# A minibinder and its variants against an Aquirufa DUF4440 protein

Our starting design is a 63-residue minibinder that lays two helices and a short tail against a DUF4440 domain-containing protein from Aquirufa.

Here is the target: MRNGFYLSLLFILLGLSDLHAQTPLDSLHQPIIRFFDGFSQLNTALFRQNTTPDFILLEAGMIWNIDTLVNKVKPNPTIAYERKNSFTFLTSEQKGDVAWVTYWNQAEIHRGDQIRNVRWLESVVLVRQSGRWKIRLMHSTPMPK

And here is the starting design: SFLDQFPEDERDDVIDLIEVFIDDVEFRIKELREKGEDTPENIAKAIAEAYEDFKDQLALRII

The two are predicted to dock like this:
């Protein structure tokens, strides 16, 4: 008599489990990866989509906002350009709707015939807004050669 | 020199960006010439635009 009810409840629970199968670390790391895809794809919308409206970047004694990045990243370079970032995530912690992530970031950057290899040690603070994690603050330290 | 304002371990990267800037200027002038548009005014504008791009890439080198 109750078999159909229990099977339906099980399917609902399995569906909820699938909805929550996304790992918490992936949801913290993906905004960081997608933010840096803005540099690789020359797509400034990715900077805005993965940051809060009041995002701040601290770098080498300078303070940057999203408008600074959008102004400096041009979509149609005259010289051949390629960039690929790779990440080694160190700590990722969450307390409610606030998270903090530390990581190594490195890139191989090609401009024309020139190749630059760059490494950073970085930290971000993320906040959850409308079910999505967005970067509120980034501090970046470029590493010496 | 211009390079003295940078730490020694960054100078090779800055030199590479200068070389990209020179290549950018050469490319823009070549395109103007191919179109018959290589007037002094257009060349000066092309150099100024390449220089703005160089300054942006220089600022972005640490990000």

On the binder's first helix, Asp13 forms salt bridges with target Arg116 and Lys145. Binder Asp16, Glu19 and Val20 gather around target Gln114, while binder Asp24, Phe27 and Arg28 meet the target loop carrying Thr78. The second helix faces target Trp64, Lys72 and Arg111, and the binder's last residue, Ile63, settles among target Phe39, Leu57, Glu59 and Trp64.

All the structures and binding changes we discuss are computed predictions, not laboratory observations. We compare each design with its parent, the best design up to that point.

## D24E

We begin on the first helix with D24E, which ranks lower than the parent. Binder Asp24 hydrogen-bonds to target Thr78 and rests against target Ile79. Glutamate keeps the charge but adds a carbon, so reach may matter here, although the variant cannot be placed reliably enough to tell.

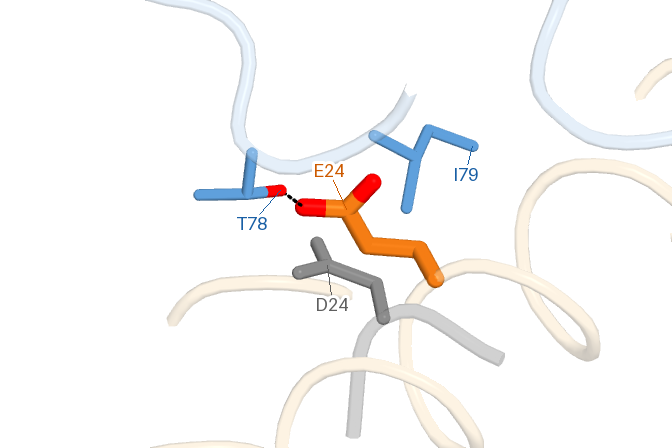
D24E beside target Thr78 and Ile79, with the old side chain in gray, the new one in orange and target residues in blue. Throughout, dashed lines are the polar contacts of just the one model drawn; a bond that most other predictions lack is treated as absent in the text.

## L60Y

With L60Y, on the second helix, we expect a weaker binder. Binder Leu60 lies against target Trp64 and Lys72, whose ring and long carbon chain suit a nonpolar partner. Tyrosine may be too bulky or polar for that space, but its position is uncertain.

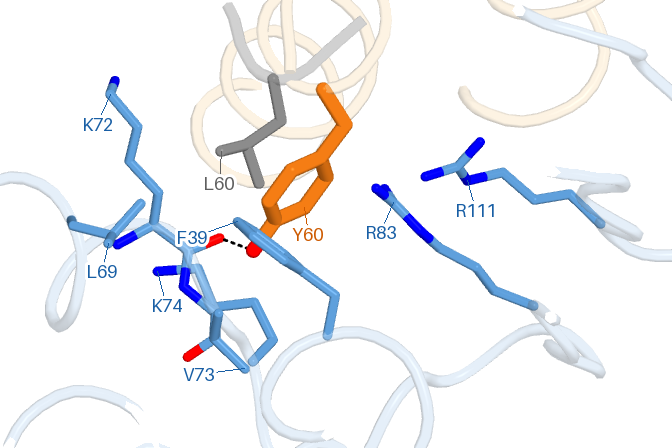
L60Y with target residues including Phe39, Leu69, Lys72 and Val73.

## D56I

The replacement D56I also ranks lower. Asp56, on the binder's second helix, makes salt bridges with target Lys72 and Lys74. We have no dependable structure for the variant, but isoleucine cannot pair with those charges, a plausible reason for the drop.

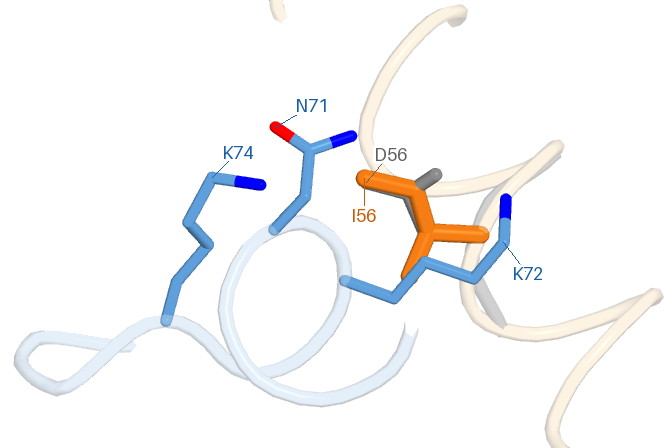
D56I laid onto the parent's pose, near target Asn71, Lys72 and Lys74.

## L60I

Back at binder position 60, L60I is expected to be a weaker binder than the parent. Isoleucine matches leucine in size and greasiness but branches closer to the backbone. Its contacts are unresolved, so we can only infer that shape, or leucine's greater liking for helices, counts beside target Trp64 and Lys72.

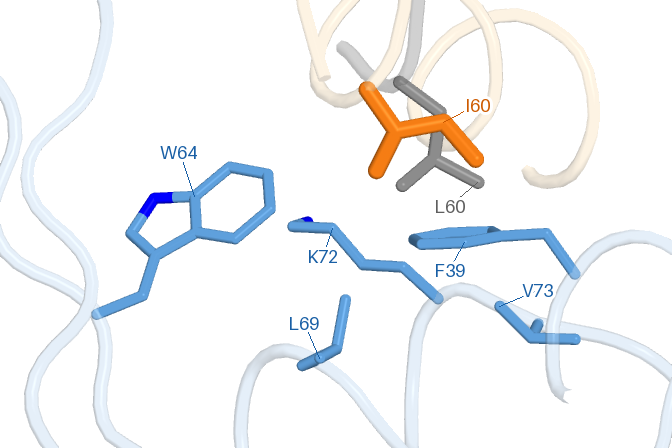
L60I among target Phe39, Trp64, Leu69, Lys72 and Val73.

## Q57Y

Next comes Q57Y, on the second helix, and the design ranks lower. Binder Gln57 both touches target Arg111 and hydrogen-bonds to it. A rigid ring may be unable to reproduce the flexible amide's fit, though the prediction leaves the new arrangement open.

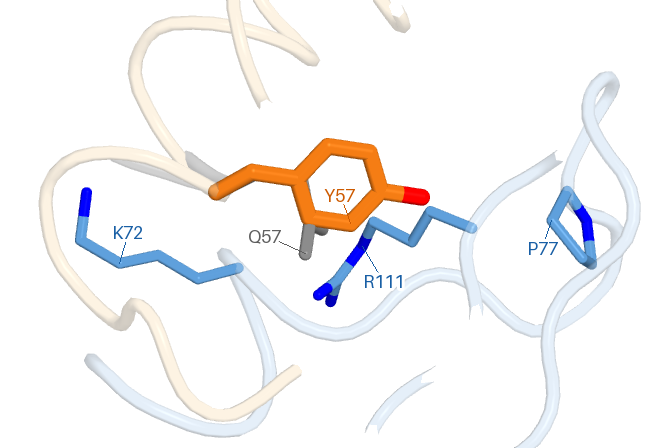
Q57Y superimposed on the parent's pose, with target Lys72, Pro77 and Arg111.

## L60F

L60F ranks lower than the parent, and its placement is again uncertain. Phenylalanine lacks tyrosine's hydroxyl, so polarity alone cannot explain the results at this position. Taken together, they suggest that the space by target Trp64 and Lys72 prefers leucine's particular shape.

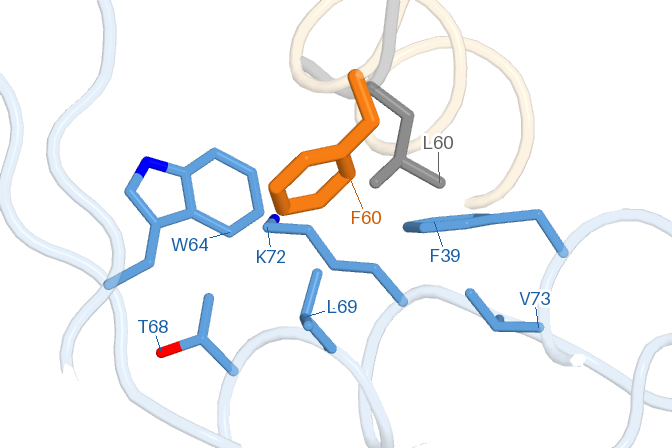
L60F laid onto the parent's pose, with target residues including Trp64, Leu69 and Lys72.

## D53Y

With D53Y, on the second helix, the design is expected to be a much stronger binder. Binder Asp53 has no lasting contact with the target. Tyrosine reaches target Asn76 and Arg111 and hydrogen-bonds to the arginine. The gain probably comes from putting an idle position to work, with a broad ring for packing and a polar tip for bonding. This design becomes the parent.

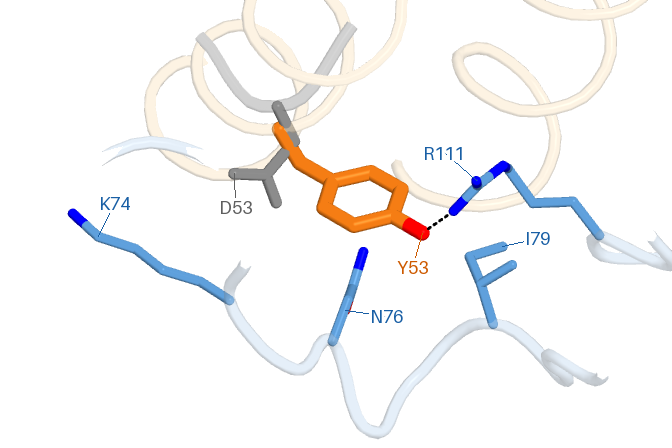
D53Y with target Lys74, Asn76, Ile79 and Arg111.

## D24Y

On this new parent, D24Y ranks far lower. Binder Asp24 now hydrogen-bonds to target Asn76 and Thr78, and tyrosine gives up those bonds while lying against target Asn76 and Ile79. Other binder residues shift too: Arg28 loses its hydrogen bond to target Asn76, and Tyr53 trades its packing against target Arg111 for Ile79. The ring seems to upset a polar network that the short aspartate fits.

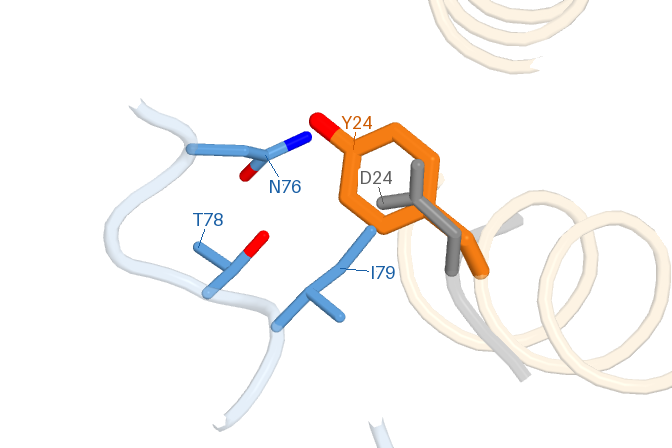
D24Y beside target Asn76, Thr78 and Ile79.

## I62R

Moving to the tail, I62R ranks higher. Binder Ile62 touches target Glu59 and Met62, whereas arginine touches target Glu59, Ala60 and Pro142. The backbone hydrogen bond to target Trp120 stays. A long, positive side chain may suit this spot near a glutamate, although no salt bridge is predicted. We carry Arg62 forward with Tyr53.

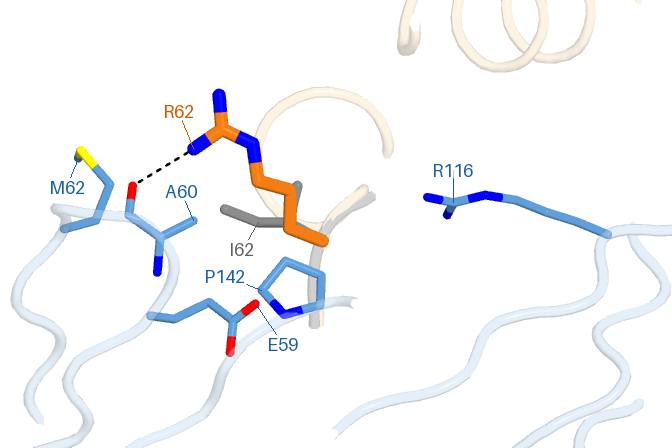
I62R with target Glu59, Ala60, Met62, Arg116 and Pro142.

## I63M

One residue along, I63M is expected to give a weaker binder. Methionine keeps isoleucine's contacts with target Phe39, Leu57, Glu59 and Trp64 and also reaches target Leu69. Meanwhile, binder Tyr53 loses its hydrogen bond to target Arg111. That loss, or the cost of ordering a flexible side chain, may outweigh the extra contact.

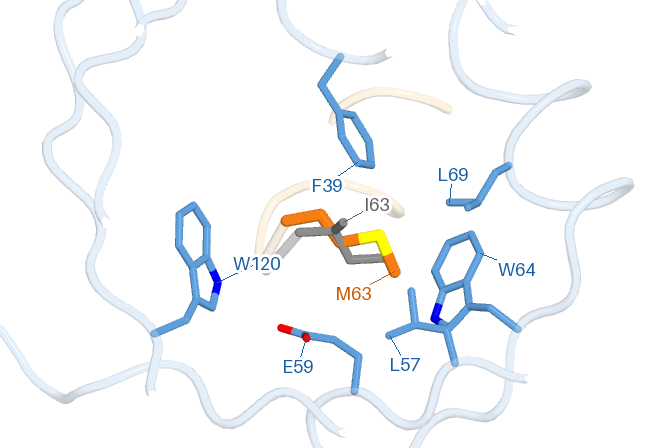
I63M among target Phe39, Leu57, Glu59, Trp64, Leu69 and Trp120.

## I63Y

At the same position, I63Y ranks lower. Tyrosine reaches target Phe36 and hydrogen-bonds to target Ser140, but it leaves target Trp64, and binder Asp24 no longer rests against target Thr78. Perhaps a new hydrogen bond is a poor exchange for the tryptophan contact in this largely nonpolar pocket.

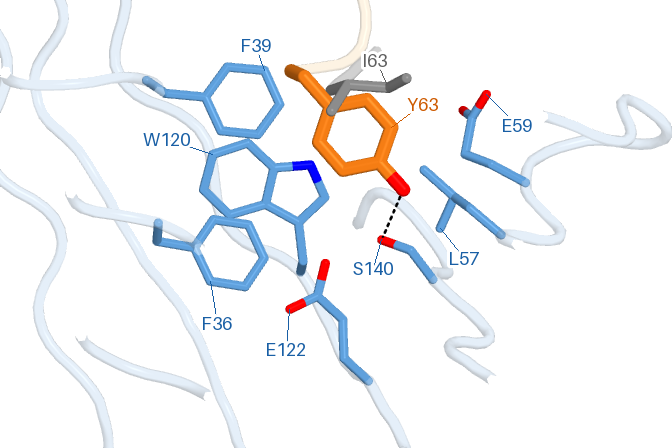
I63Y with target residues including Phe36, Phe39, Leu57 and Ser140.

## V20I and D24M

Together, V20I and D24M put the design far lower in the ranking. In the parent, binder Val20 fits against target Ile79, Arg111 and Gln114, and binder Asp24 hydrogen-bonds to target Asn76. Isoleucine could crowd the first site, and methionine removes the carboxylate from the second. No trustworthy structure emerges, and we cannot separate the two effects.

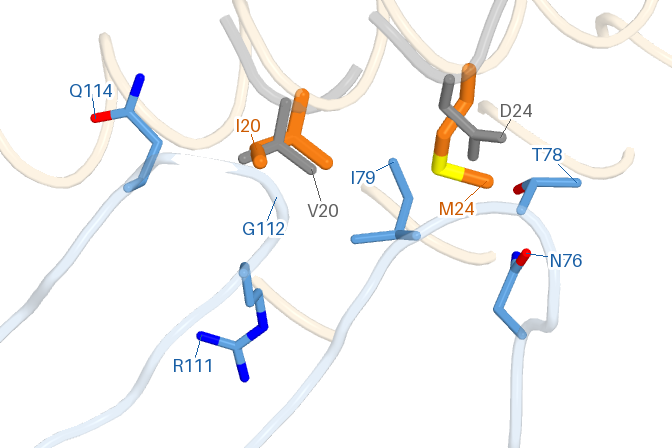
V20I and D24M with target residues including Asn76, Ile79, Arg111 and Gln114.

## R28A

R28A, on the first helix, is expected to be a much weaker binder. Binder Arg28 hydrogen-bonds to target Asn76, which alanine's side chain cannot do. The variant's placement is unclear, but the result suggests that arginine helps secure this target loop.

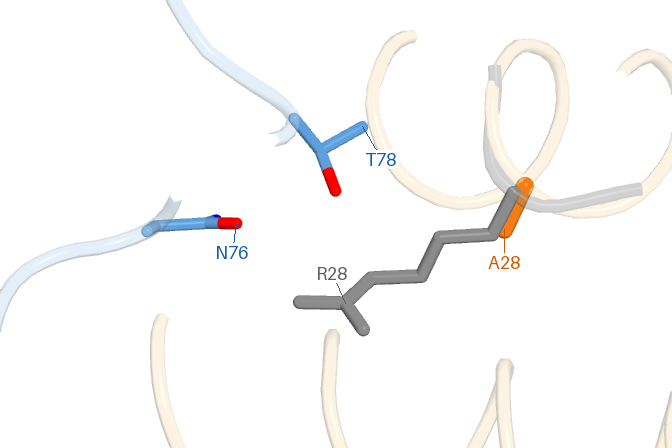
R28A superimposed on the parent's pose, beside target Asn76 and Thr78.

## D16N and E19F

The design combining D16N and E19F ranks far lower. In the parent, binder Asp16 touches target Gln114 and binder Glu19 hydrogen-bonds to it. The replacements remove negative charge and put a nonpolar ring where a polar partner was. Either could be responsible, and the new contacts cannot be read with confidence.

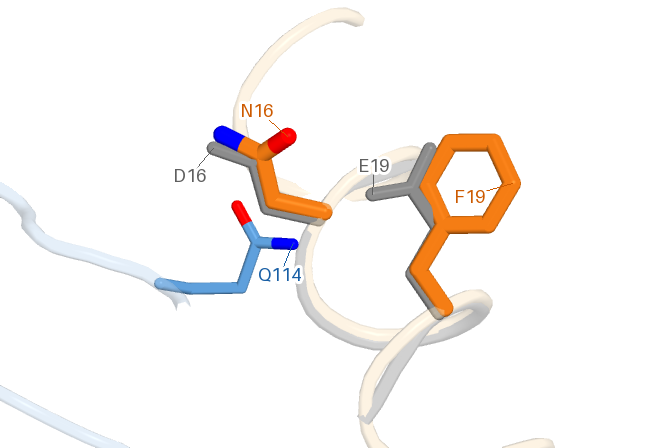
D16N and E19F laid onto the parent's pose, near target Gln114.

## R61L and I63F

With R61L and I63F, the design ranks about level with the parent. At the end of the second helix, binder Leu61 keeps the backbone hydrogen bond to target Arg116 and now also leans against that residue. Binder Phe63 retains isoleucine's partners, including target Trp64, and adds target Leu69. Both replacements may be neutral, or they may cancel. We keep the parent.

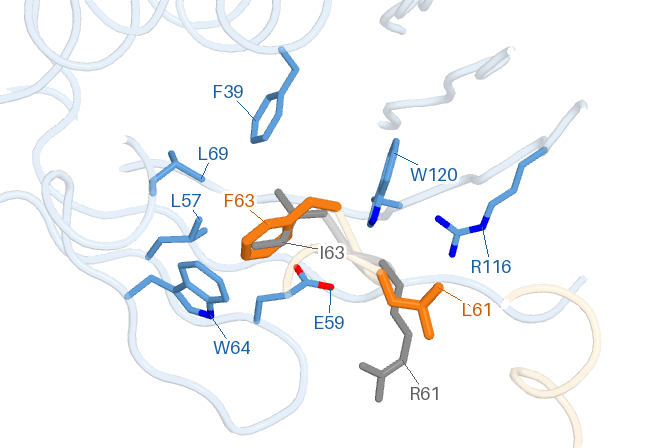
R61L and I63F with target residues including Phe39, Trp64, Leu69 and Arg116.

## L17Q

For L17Q, on the first helix, we expect a weaker binder. Binder Leu17 only grazes target Arg111, and glutamine is similarly marginal against target Arg111 and Arg116. These contacts do not explain the drop.

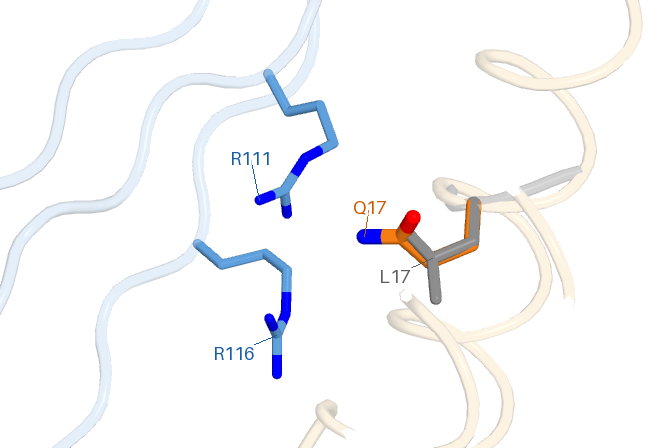
L17Q near target Arg111 and Arg116.

## E19K and D23E

The pair E19K and D23E, a turn apart on the first helix, ranks higher. Binder Lys19 rests against target Gln114, giving up the hydrogen bond that glutamate made. Binder Glu23 now bonds to that glutamine and to the backbone of target Asp113, which it also touches. Like the aspartate before it, it sits near Asp113's negative charge. Longer reach may allow the new bonds, and lysine may ease the repulsion, but neither replacement can be credited alone. Both go forward.

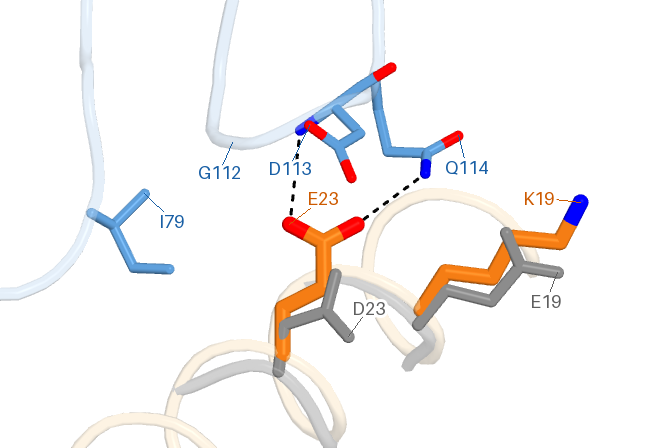
E19K and D23E with target Ile79, Gly112, Asp113 and Gln114.

## K19A

From that parent, K19A ranks far lower. Alanine still touches target Gln114, but binder Glu23 loses its hydrogen bond there and gains contact with target Ile79 and Gly112. Binder Phe27 also meets target Ile79. Lysine's length or charge may therefore help hold Glu23 in its bonding position.

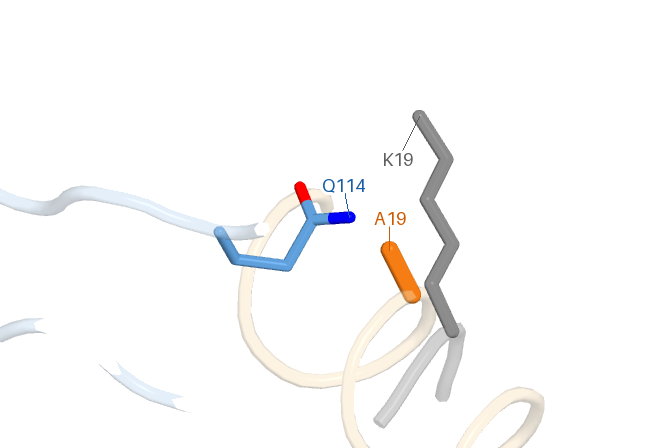
K19A beside target Gln114.

## D13H and A59I

With D13H on the first helix and A59I on the second, the design is expected to be a much weaker binder. Binder Asp13 pairs with target Arg116 and Lys145, salt bridges that histidine cannot replace. Binder Ala59 sits against target Lys72, where isoleucine might be too large. The variant has no reliable placement, and either replacement could be at fault.

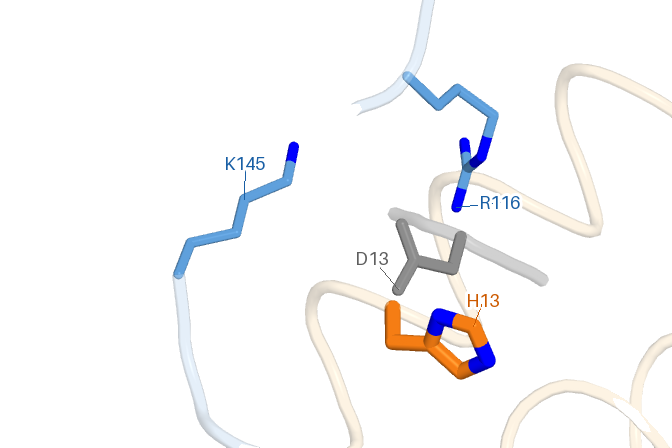
D13H with target Arg116 and Lys145.

## D53Y, I62R, E19K and D23E together

The best design overall carries these four replacements. It ranks far higher than the start, and its interface is predicted with confidence.

Its sequence is: SFLDQFPEDERDDVIDLIKVFIEDVEFRIKELREKGEDTPENIAKAIAEAYEYFKDQLALRRI

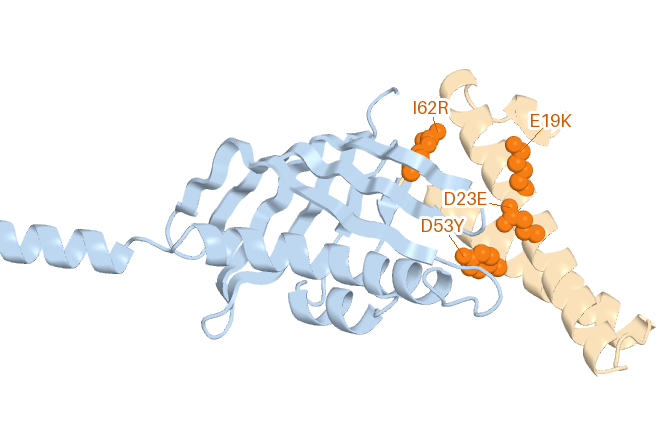
The whole final complex, with the target in pale blue, the binder in pale orange and the side chains that differ from the start as orange spheres.

So what does this target want from a binder? Along the binder's first helix, the predictions favor polar side chains of suitable length: a short Asp24 and a long Arg28 for the target's Asn76 loop, and Lys19 with Glu23 beside target Asp113 and Gln114. They also favor keeping binder Leu17. An acidic Asp13 and Asp16 and a compact Val20 stay in the binder too, though our evidence there comes only from paired replacements.

On the second helix, they favor Tyr53 and Gln57 as hydrogen-bonding partners for target Arg111, an acidic Asp56 facing target Lys72, and leucine at position 60 against target Trp64. In the tail, they favor a long, basic Arg62 and a nonpolar Ile63 for the pocket around target Phe39.

The predictions argue against removing the binder's salt bridges, enlarging position 24, reshaping Leu60, trimming Lys19 or Arg28 to alanine, and putting methionine or tyrosine at position 63. An added contact looks most promising where it leaves the established ones intact.